Substitutions in a minibinder against RsmD

The target is the 16S rRNA (guanine(966)-N(2))-methyltransferase RsmD from Bacteriovoracales.

Target sequence: MAINILGGHAKGHALFVPPESITRPTSVMLRRKFFDAHQDLTNCLFVDLFAGSGAMGFEALSRGAKKVVLVDDHPKVLNVLKKNKIEISKKVDTEDLSIIKQKAQAYLKTSISYLESTSDEYDESFIFIDPPYELKDVYLECLKLLKESSFSGEIWIESDRQKGILEADLKKHSLTFSKVYKQGTSYIAKIAL

Starting binder sequence: MSIFEAHLAFLEWRDENGLDDLAESGNKEAYLAKAKAFYKEKFGDQFSDEEIEKFVEASYDDQ

In silico complex, binder last:
């Protein structure tokens, strides 16, 4: 039922989760692998385009991220995100965490020029892409929008080698992995444009 | 405040004030008037009228 923050200023804080019929739970072990390599996000921007419970973004906030953006379009998910923001504010300042009601593709289309401008404001900017595994076209559309932009930060996906998008699928669009963390059949990968 | 942060503040305000409904109903002029008023009130000292027009026009097309 709950997802716990693994490190940082809110370590041990329990997040509410949306019903499993709406969102897939993120693997605790994959989240740990990613954040073990990104333990201090001071002066960084972290954008989660399919926020779900907000586990990735709230973890980033706990680890010092200067700005966190949680994007989702499902009303029940947005209510969970807002509740989690209120509860975690007892442990960390949430003024710099934004919850945005939009489809990920719409957010990218209308916000990409603003995201491009962040290279002068943040030491690093992260965009995290974790739609439902079966929606391979959603991965490709988001990555294509970013590839066609001048966004210079890090782009990361979570997917599954059995149910989701493969590196071979991405290579058809001149995209490849530059870093991969694996757990079971699931993975988190950094995309080289 | 950066332009990135101002845009995020607008998107949050837009959700809180139902501007998505105006865009979905095709009520573009009402949408633009409310969005311009927000930017002018909150960020008028930071952005020119011409910049605000561009921000507001771009935000309508995402619907």
């Amino acid at each position: 039922m709950a997802i716990n923050i693994l490190g940082g200023h809110a370590k041990g804080h329990a997040l509410f989760v949306p019903p499993e019929s709406i969102t897939r739970p993120t693997s605790v072990m994959l989240r740990r692998k990613f954040f073990d390599a990104h333990q201090d996000l001071t002066n960084c921007l972290f954008v989660d385009l399919f926020a779900g419970s907000g586990a990735m973004g709230f973890e980033a906030l706990s680890r010092g991220a200067k700005k966190v953006v949680l994007v989702d379009d499902h009303p029940k998910v947005l209510n969970v995100l807002k509740k989690n923001k209120i509860e975690i504010s007892k442990k960390v300042d949430t003024e710099d965490l934004s919850i945005i009601k939009q489809k990920a593709q719409a957010y990218l289309k209308t916000s990409i020029s603003y995201l491009e401008s962040t290279s002068d404001e943040y030491d690093e900017s992260f965009i995290f892409i974790d739609p439902p595994y079966e929606l391979k076209d959603v991965y490709l559309e988001c990555l294509k929008l970013l590839k066609e932009s001048s966004f210079s930060g890090e782009i990361w996906i979570e997917s599954d080698r059995q149910k989701g998008i493969l590196e071979a699928d991405l290579k058809k669009h001149s995209l490849t992995f530059s870093k991969v963390y694996k757990q079971g059949t699931s993975y988190i990968a950094k995309i080289a444009l | 405040m950066s332009i990135f942060e101002a845009h995020l503040a607008f998107l949050e305000w837009r959700d809180e004030n139902g501007l998505d409904d105006l865009a979905e109903s095709g009520n573009k002029e009402a949408y633009l008037a409310k969005a311009k008023a927000f930017y002018k009130e909150k960020f008028g000292d930071q952005f020119s009228d011409e910049e605000i027009e561009k921000f507001v026009e771009a935000s309508y097309d995402d619907q």

All structures and binding outcomes described here are computed predictions, and none has been measured.

The first variant, F4E, alters a helix 1 phenylalanine that packs against target L45, Y114, L115, T118 and Y122. If the binder takes on this substitution, its engagement is predicted to be severely impaired. No reliable pose emerges, probably because a charged carboxylate is costly to bury in this largely nonpolar pocket. The starting sequence remains the working design.

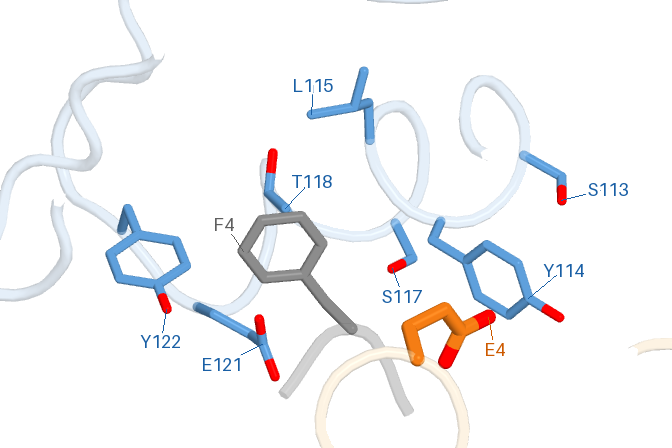
F4E is overlaid on the earlier pose near target Y114, L115, T118 and Y122, with the old side chain gray, the new one orange and target residues blue. In every panel, a dashed line is a polar contact in that particular model; only those that persist from model to model count as bonds in the text.

S2R/F4I changes the same phenylalanine along with binder S2, which hydrogen bonds to target E121. The prediction flags a large affinity loss, and the pair is dropped. The binder cannot be placed with confidence. Loss of either the aromatic ring or the serine hydrogen bond could be responsible.

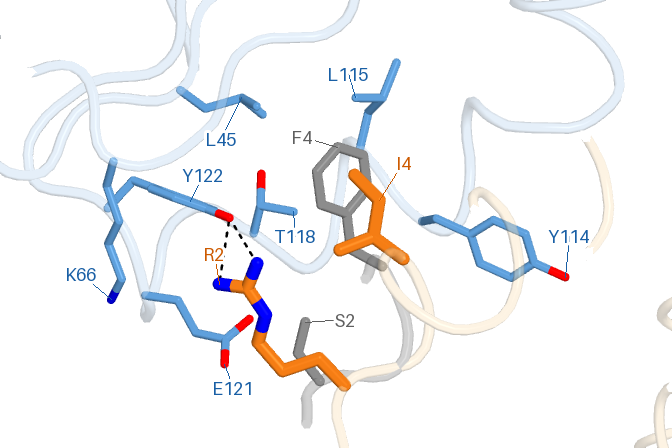
S2R/F4I is shown with target L45, Y114, L115, T118, E121 and Y122.

A23I/A35G replaces alanines in binder helices 2 and 3, neither in steady contact with the target. Set against the working design, its predicted binding is superior, and both substitutions are carried forward. The new residues make no steady contact either, so the interface does not explain the gain. An effect on the binder's own fold is possible.

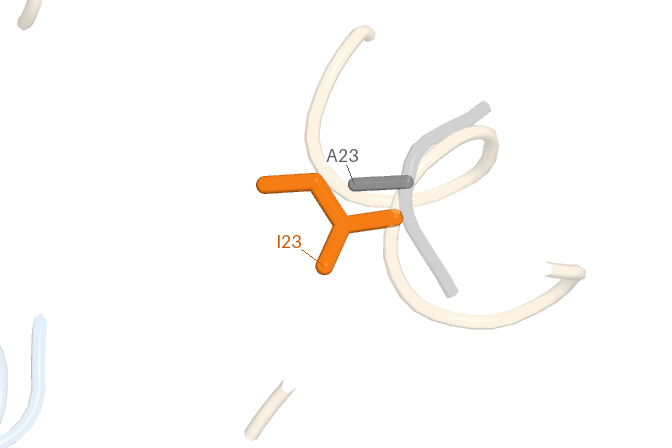
A23I is shown with no target residue close enough to draw.

H7I removes a helix 1 histidine that hydrogen bonds to target S111 and rests against S111 and Y114. With this substitution, engagement is expected to be impaired, so histidine stays. I7 touches only target Y114, although binder L8 gains contact with target Y107 and binder D62 hydrogen bonds to target Q102. A bulky, branched, nonpolar side chain may fit this partly polar spot poorly.

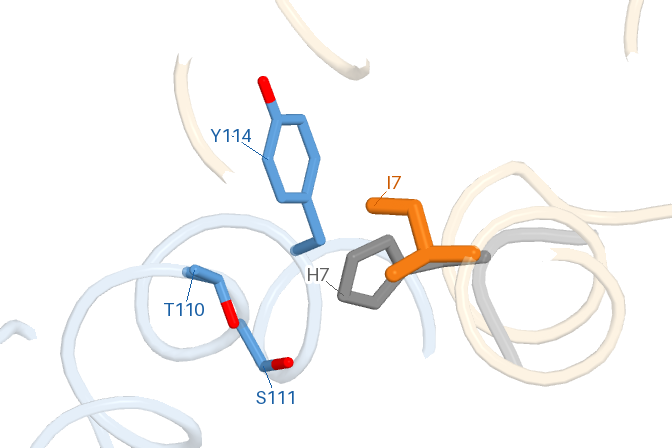
H7I is shown with target T110, S111 and Y114.

F4I, now alone, replaces the ring lodged among target L45, Y114, L115, T118 and Y122. It is flagged for a large predicted affinity loss and discarded. No dependable pose is found, so F4I suffices for such a loss without S2R. The pocket appears to need the size and flat shape of phenylalanine as well as its hydrophobicity.

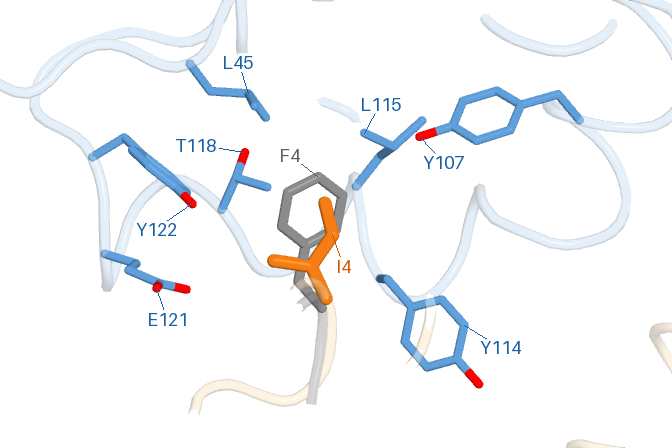
F4I is shown with target L45, Y114, L115, T118 and Y122.

D62N neutralizes a loop residue near the binder's C terminus that has no steady target contact. Its modelled binding is inferior to that of the working design, which is retained. N62 hydrogen bonds to the backbone of target K109 and lies against K109 and T110, but the salt bridges from binder D15 to target K82 and from binder D20 to target K101 disappear. The new contacts may shift the binder at the expense of these charge pairs.

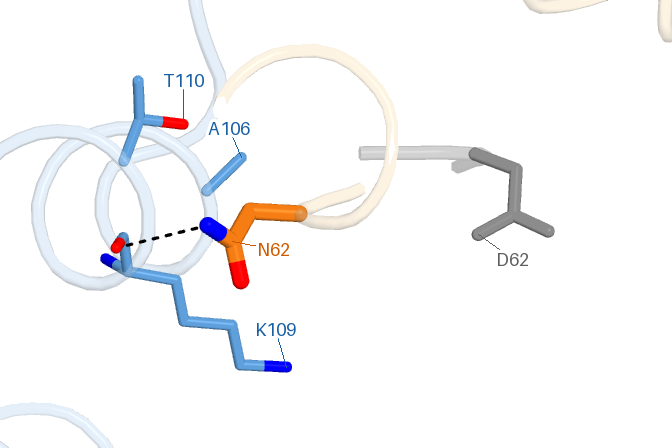
D62N is shown near target A106, K109 and T110, with the earlier binder overlaid on the new pose.

H7F returns to the histidine that bonds to target S111 and touches Y114. If the binder takes on phenylalanine here, engagement is predicted to be greatly impaired, and the substitution is not kept. F7 contacts target T110, S111 and Y114 without the hydrogen bond. Together with H7I, this suggests that nonpolar bulk is unsuitable here, even when it touches more of the target.

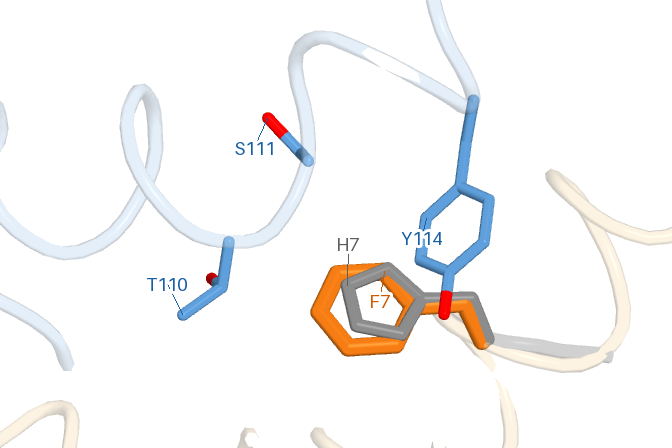
H7F is shown with target T110, S111 and Y114.

E5D/D62N shortens binder E5, which sits near the like charge of target D96, and again alters the unengaged binder D62. The prediction flags an affinity loss, and neither substitution is adopted. D5 forms a salt bridge with target K67 but approaches the negative target E121, while N62 rests on target K109 and T110. D62N is unfavorable alone, and E5D evidently does not rescue it.

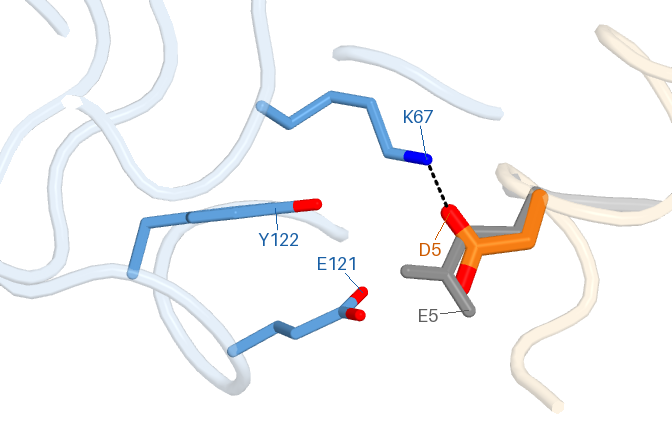
E5D is shown with target K67, E121 and Y122.

H7S puts serine in place of the histidine beside target S111 and Y114. Compared with the working design, its predicted binding is superior, and H7S is carried forward. S7 touches target Y114 and makes no bond to S111, so that bond appears dispensable. Binder L8 now reaches target S98 and Y107, and binder E5 leaves target D96 and hydrogen bonds to target Y122. A small side chain may let helix 1 settle in a way that histidine, isoleucine and phenylalanine do not.

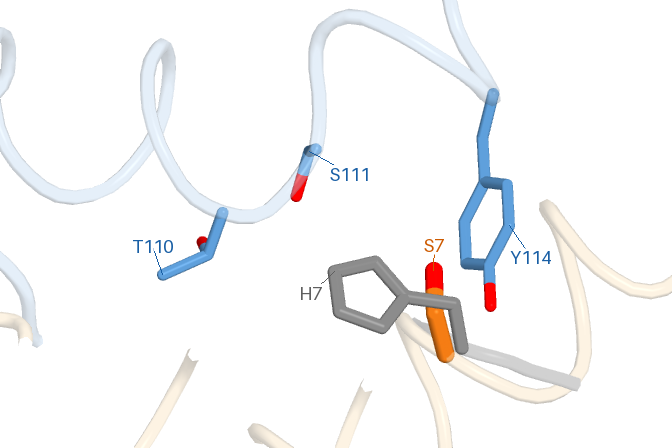
H7S is shown with target T110, S111 and Y114.

R14E/S59N changes binder R14 in helix 1, which grazes target K101 and Q102, and binder S59 in helix 4, which grazes target T110. With both substitutions, engagement is expected to be severely impaired, and the working design stands. The variant has no well-defined pose. Such light contacts do not explain so large a loss, and the two effects cannot be separated.

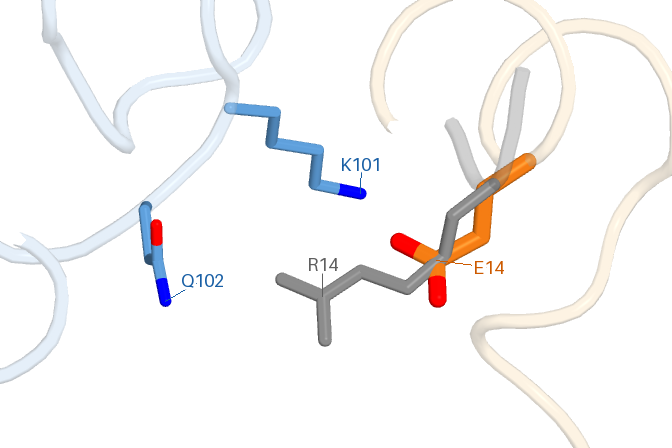
R14E is overlaid on the earlier pose near target K101 and Q102.

R14V/E51D replaces the same arginine and shortens binder E51, which only brushes target Y114. The pair is flagged for a predicted affinity loss and set aside. V14 has no steady contact, and D51 remains marginal. Binder D62, which bonds to target Q102 in the current working design, trades that partner for target K109, and binder A58 loses target T110. The C-terminal end may be displaced, though by which substitution is unclear.

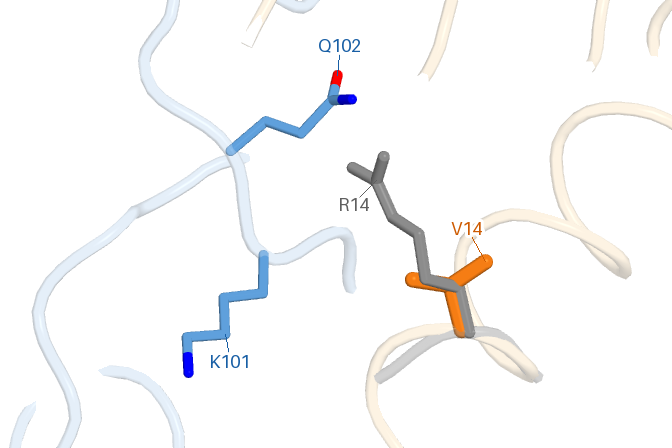
R14V is shown with target K101 and Q102.

E12L/D15T removes two acids from helix 1. Binder E12 lies against target S98 and hydrogen bonds to the I99 backbone, while binder D15 pairs with target K82 and touches K101. Against the working design, computed binding is far inferior, so both acids stay. No credible complex is obtained, plausibly because leucine cannot make the side-chain hydrogen bond and threonine cannot make the salt bridge. Their individual shares are unknown.

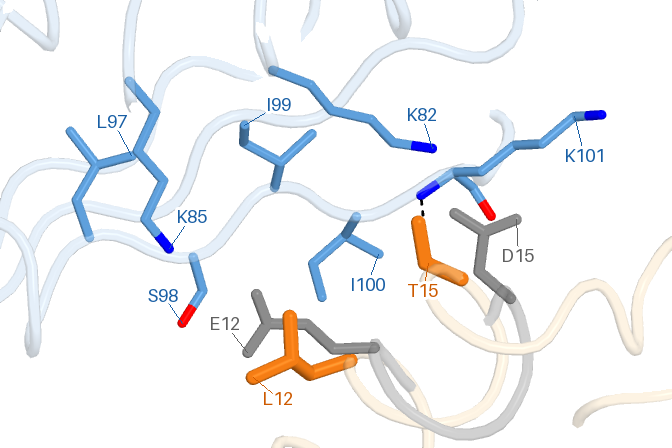
E12L/D15T is shown with target K82, K85, S98, I99 and K101.

I3F/R14Y places aromatic rings at binder I3, which packs against target Y114, and binder R14, at the fringe of target K101 and Q102. If the binder takes on both, engagement is predicted to be greatly impaired, and they are not retained. Its placement becomes uncertain. A ring at position 3 may crowd target Y114, but every variant lacking R14 also fares poorly, so either substitution could contribute.

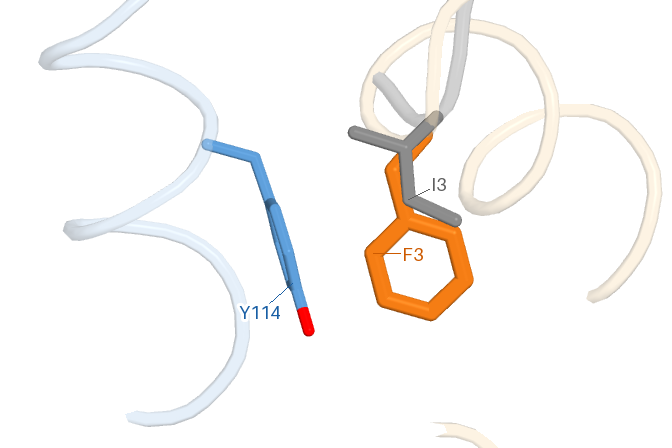
I3F is shown with target Y114.

D62I replaces the aspartate that now hydrogen bonds to target Q102 and touches Q102, A106 and T110. The prediction flags an affinity gain, and D62I joins the working design. I62 packs against target A106, K109 and T110, and binder E12 gains a salt bridge to target K85, although binder A58 loses target T110. Isoleucine probably suits the methyl groups and lysine methylenes of this patch better than aspartate or asparagine, though asparagine was tried only before H7S.

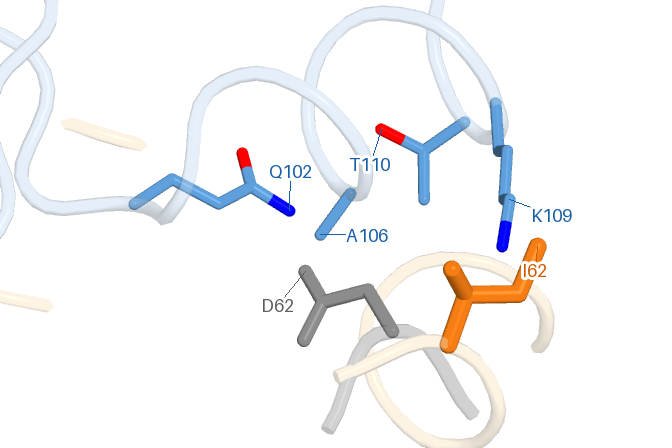
D62I is shown with target Q102, A106, K109 and T110.

E5W replaces a glutamate that rests on target K67, hydrogen bonds to Y122 and sits near the like charge of E121. Its predicted binding is far inferior to that of the working design, which keeps E5. No trustworthy pose results. The bulk of the indole and the loss of the carboxylate probably outweigh any relief of charge repulsion.

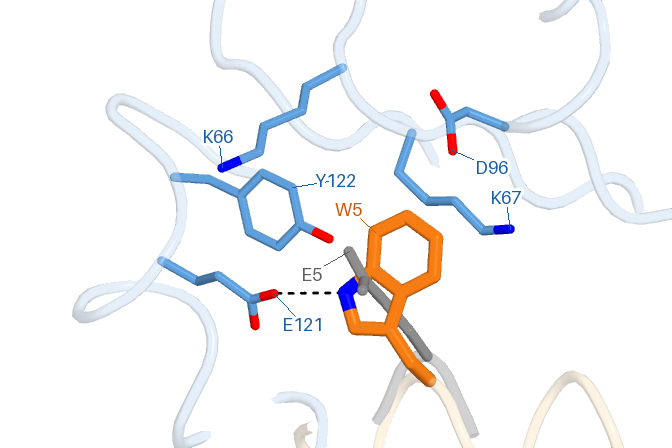
E5W is shown with target K67, D96, E121 and Y122.

I3W/L11K alters binder I3, against target Y114, and binder L11, against target I100 and Y107. With this pair, engagement is expected to be severely impaired, and the variant is discarded. The binder finds no consistent position. Lysine would bring a charge into a nonpolar contact, and tryptophan may be too large beside target Y114, but neither effect is isolated.

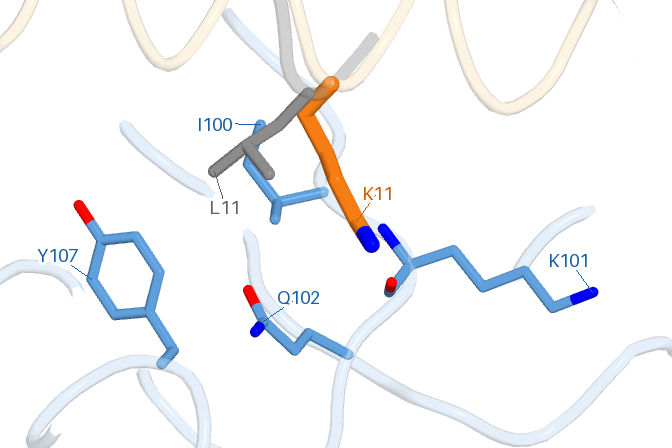
L11K is overlaid on the earlier pose near target I100, K101, Q102 and Y107.

S59L enlarges the helix 4 serine that lightly touches target T110. It is flagged for a large predicted affinity loss and is not kept. L59 packs against target T110 and Y114, and the backbone of binder F55 bonds to target Y114. However, binder E5, E12 and D15 lose their polar links to target Y122, K85 and K82, respectively. Added bulk on helix 4 may lever helix 1 out of its preferred position.

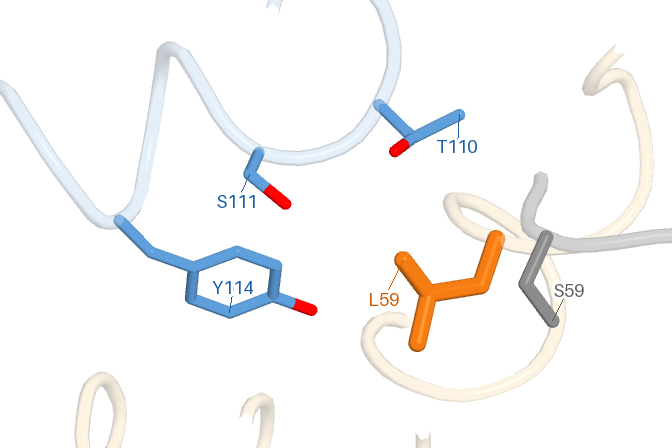
S59L is shown with target T110, S111 and Y114.

The best design overall is H7S/A23I/A35G/D62I. It is predicted to bind far better than the starting design, and its interface is modelled with confidence.

Final binder sequence: MSIFEASLAFLEWRDENGLDDLIESGNKEAYLAKGKAFYKEKFGDQFSDEEIEKFVEASYDIQ

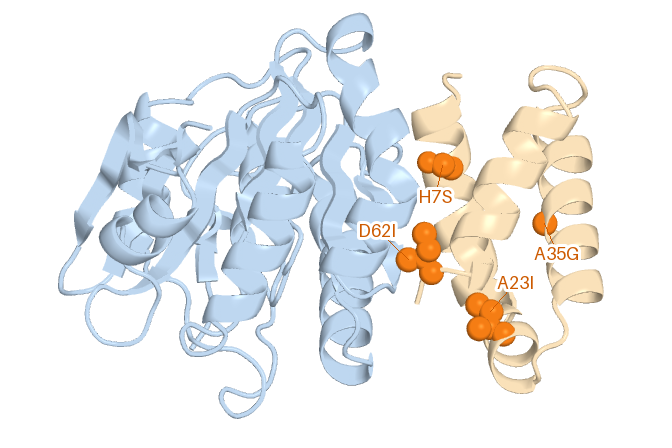
The final complex is shown with the target pale blue, the binder pale orange and side chains that differ from the start as orange spheres.

For this target, the predictions favor an interface carried by a nonpolar face of binder helix 1. F4 fills the pocket of target L45, Y114, L115, T118 and Y122, where neither isoleucine nor glutamate can replace it. Binder L8 and L11 cover target I100 and Y107, while binder I3, a small serine at position 7 and F55 from helix 4 meet target Y114. Acids border this face, with binder E12, D15 and D20 pairing with target K85, K82 and K101, respectively, and binder E5 bonding to target Y122. Isoleucine is favored at position 62, against target A106, K109 and T110. The predictions also favor A23I/A35G as a pair and, tentatively, keeping R14.

They disfavor charge on the nonpolar face, large hydrophobic side chains at binder positions 5, 7 and 59, and possibly aromatic rings at position 3. They also weigh against new local contacts that come at the cost of the salt bridges to the target's lysines.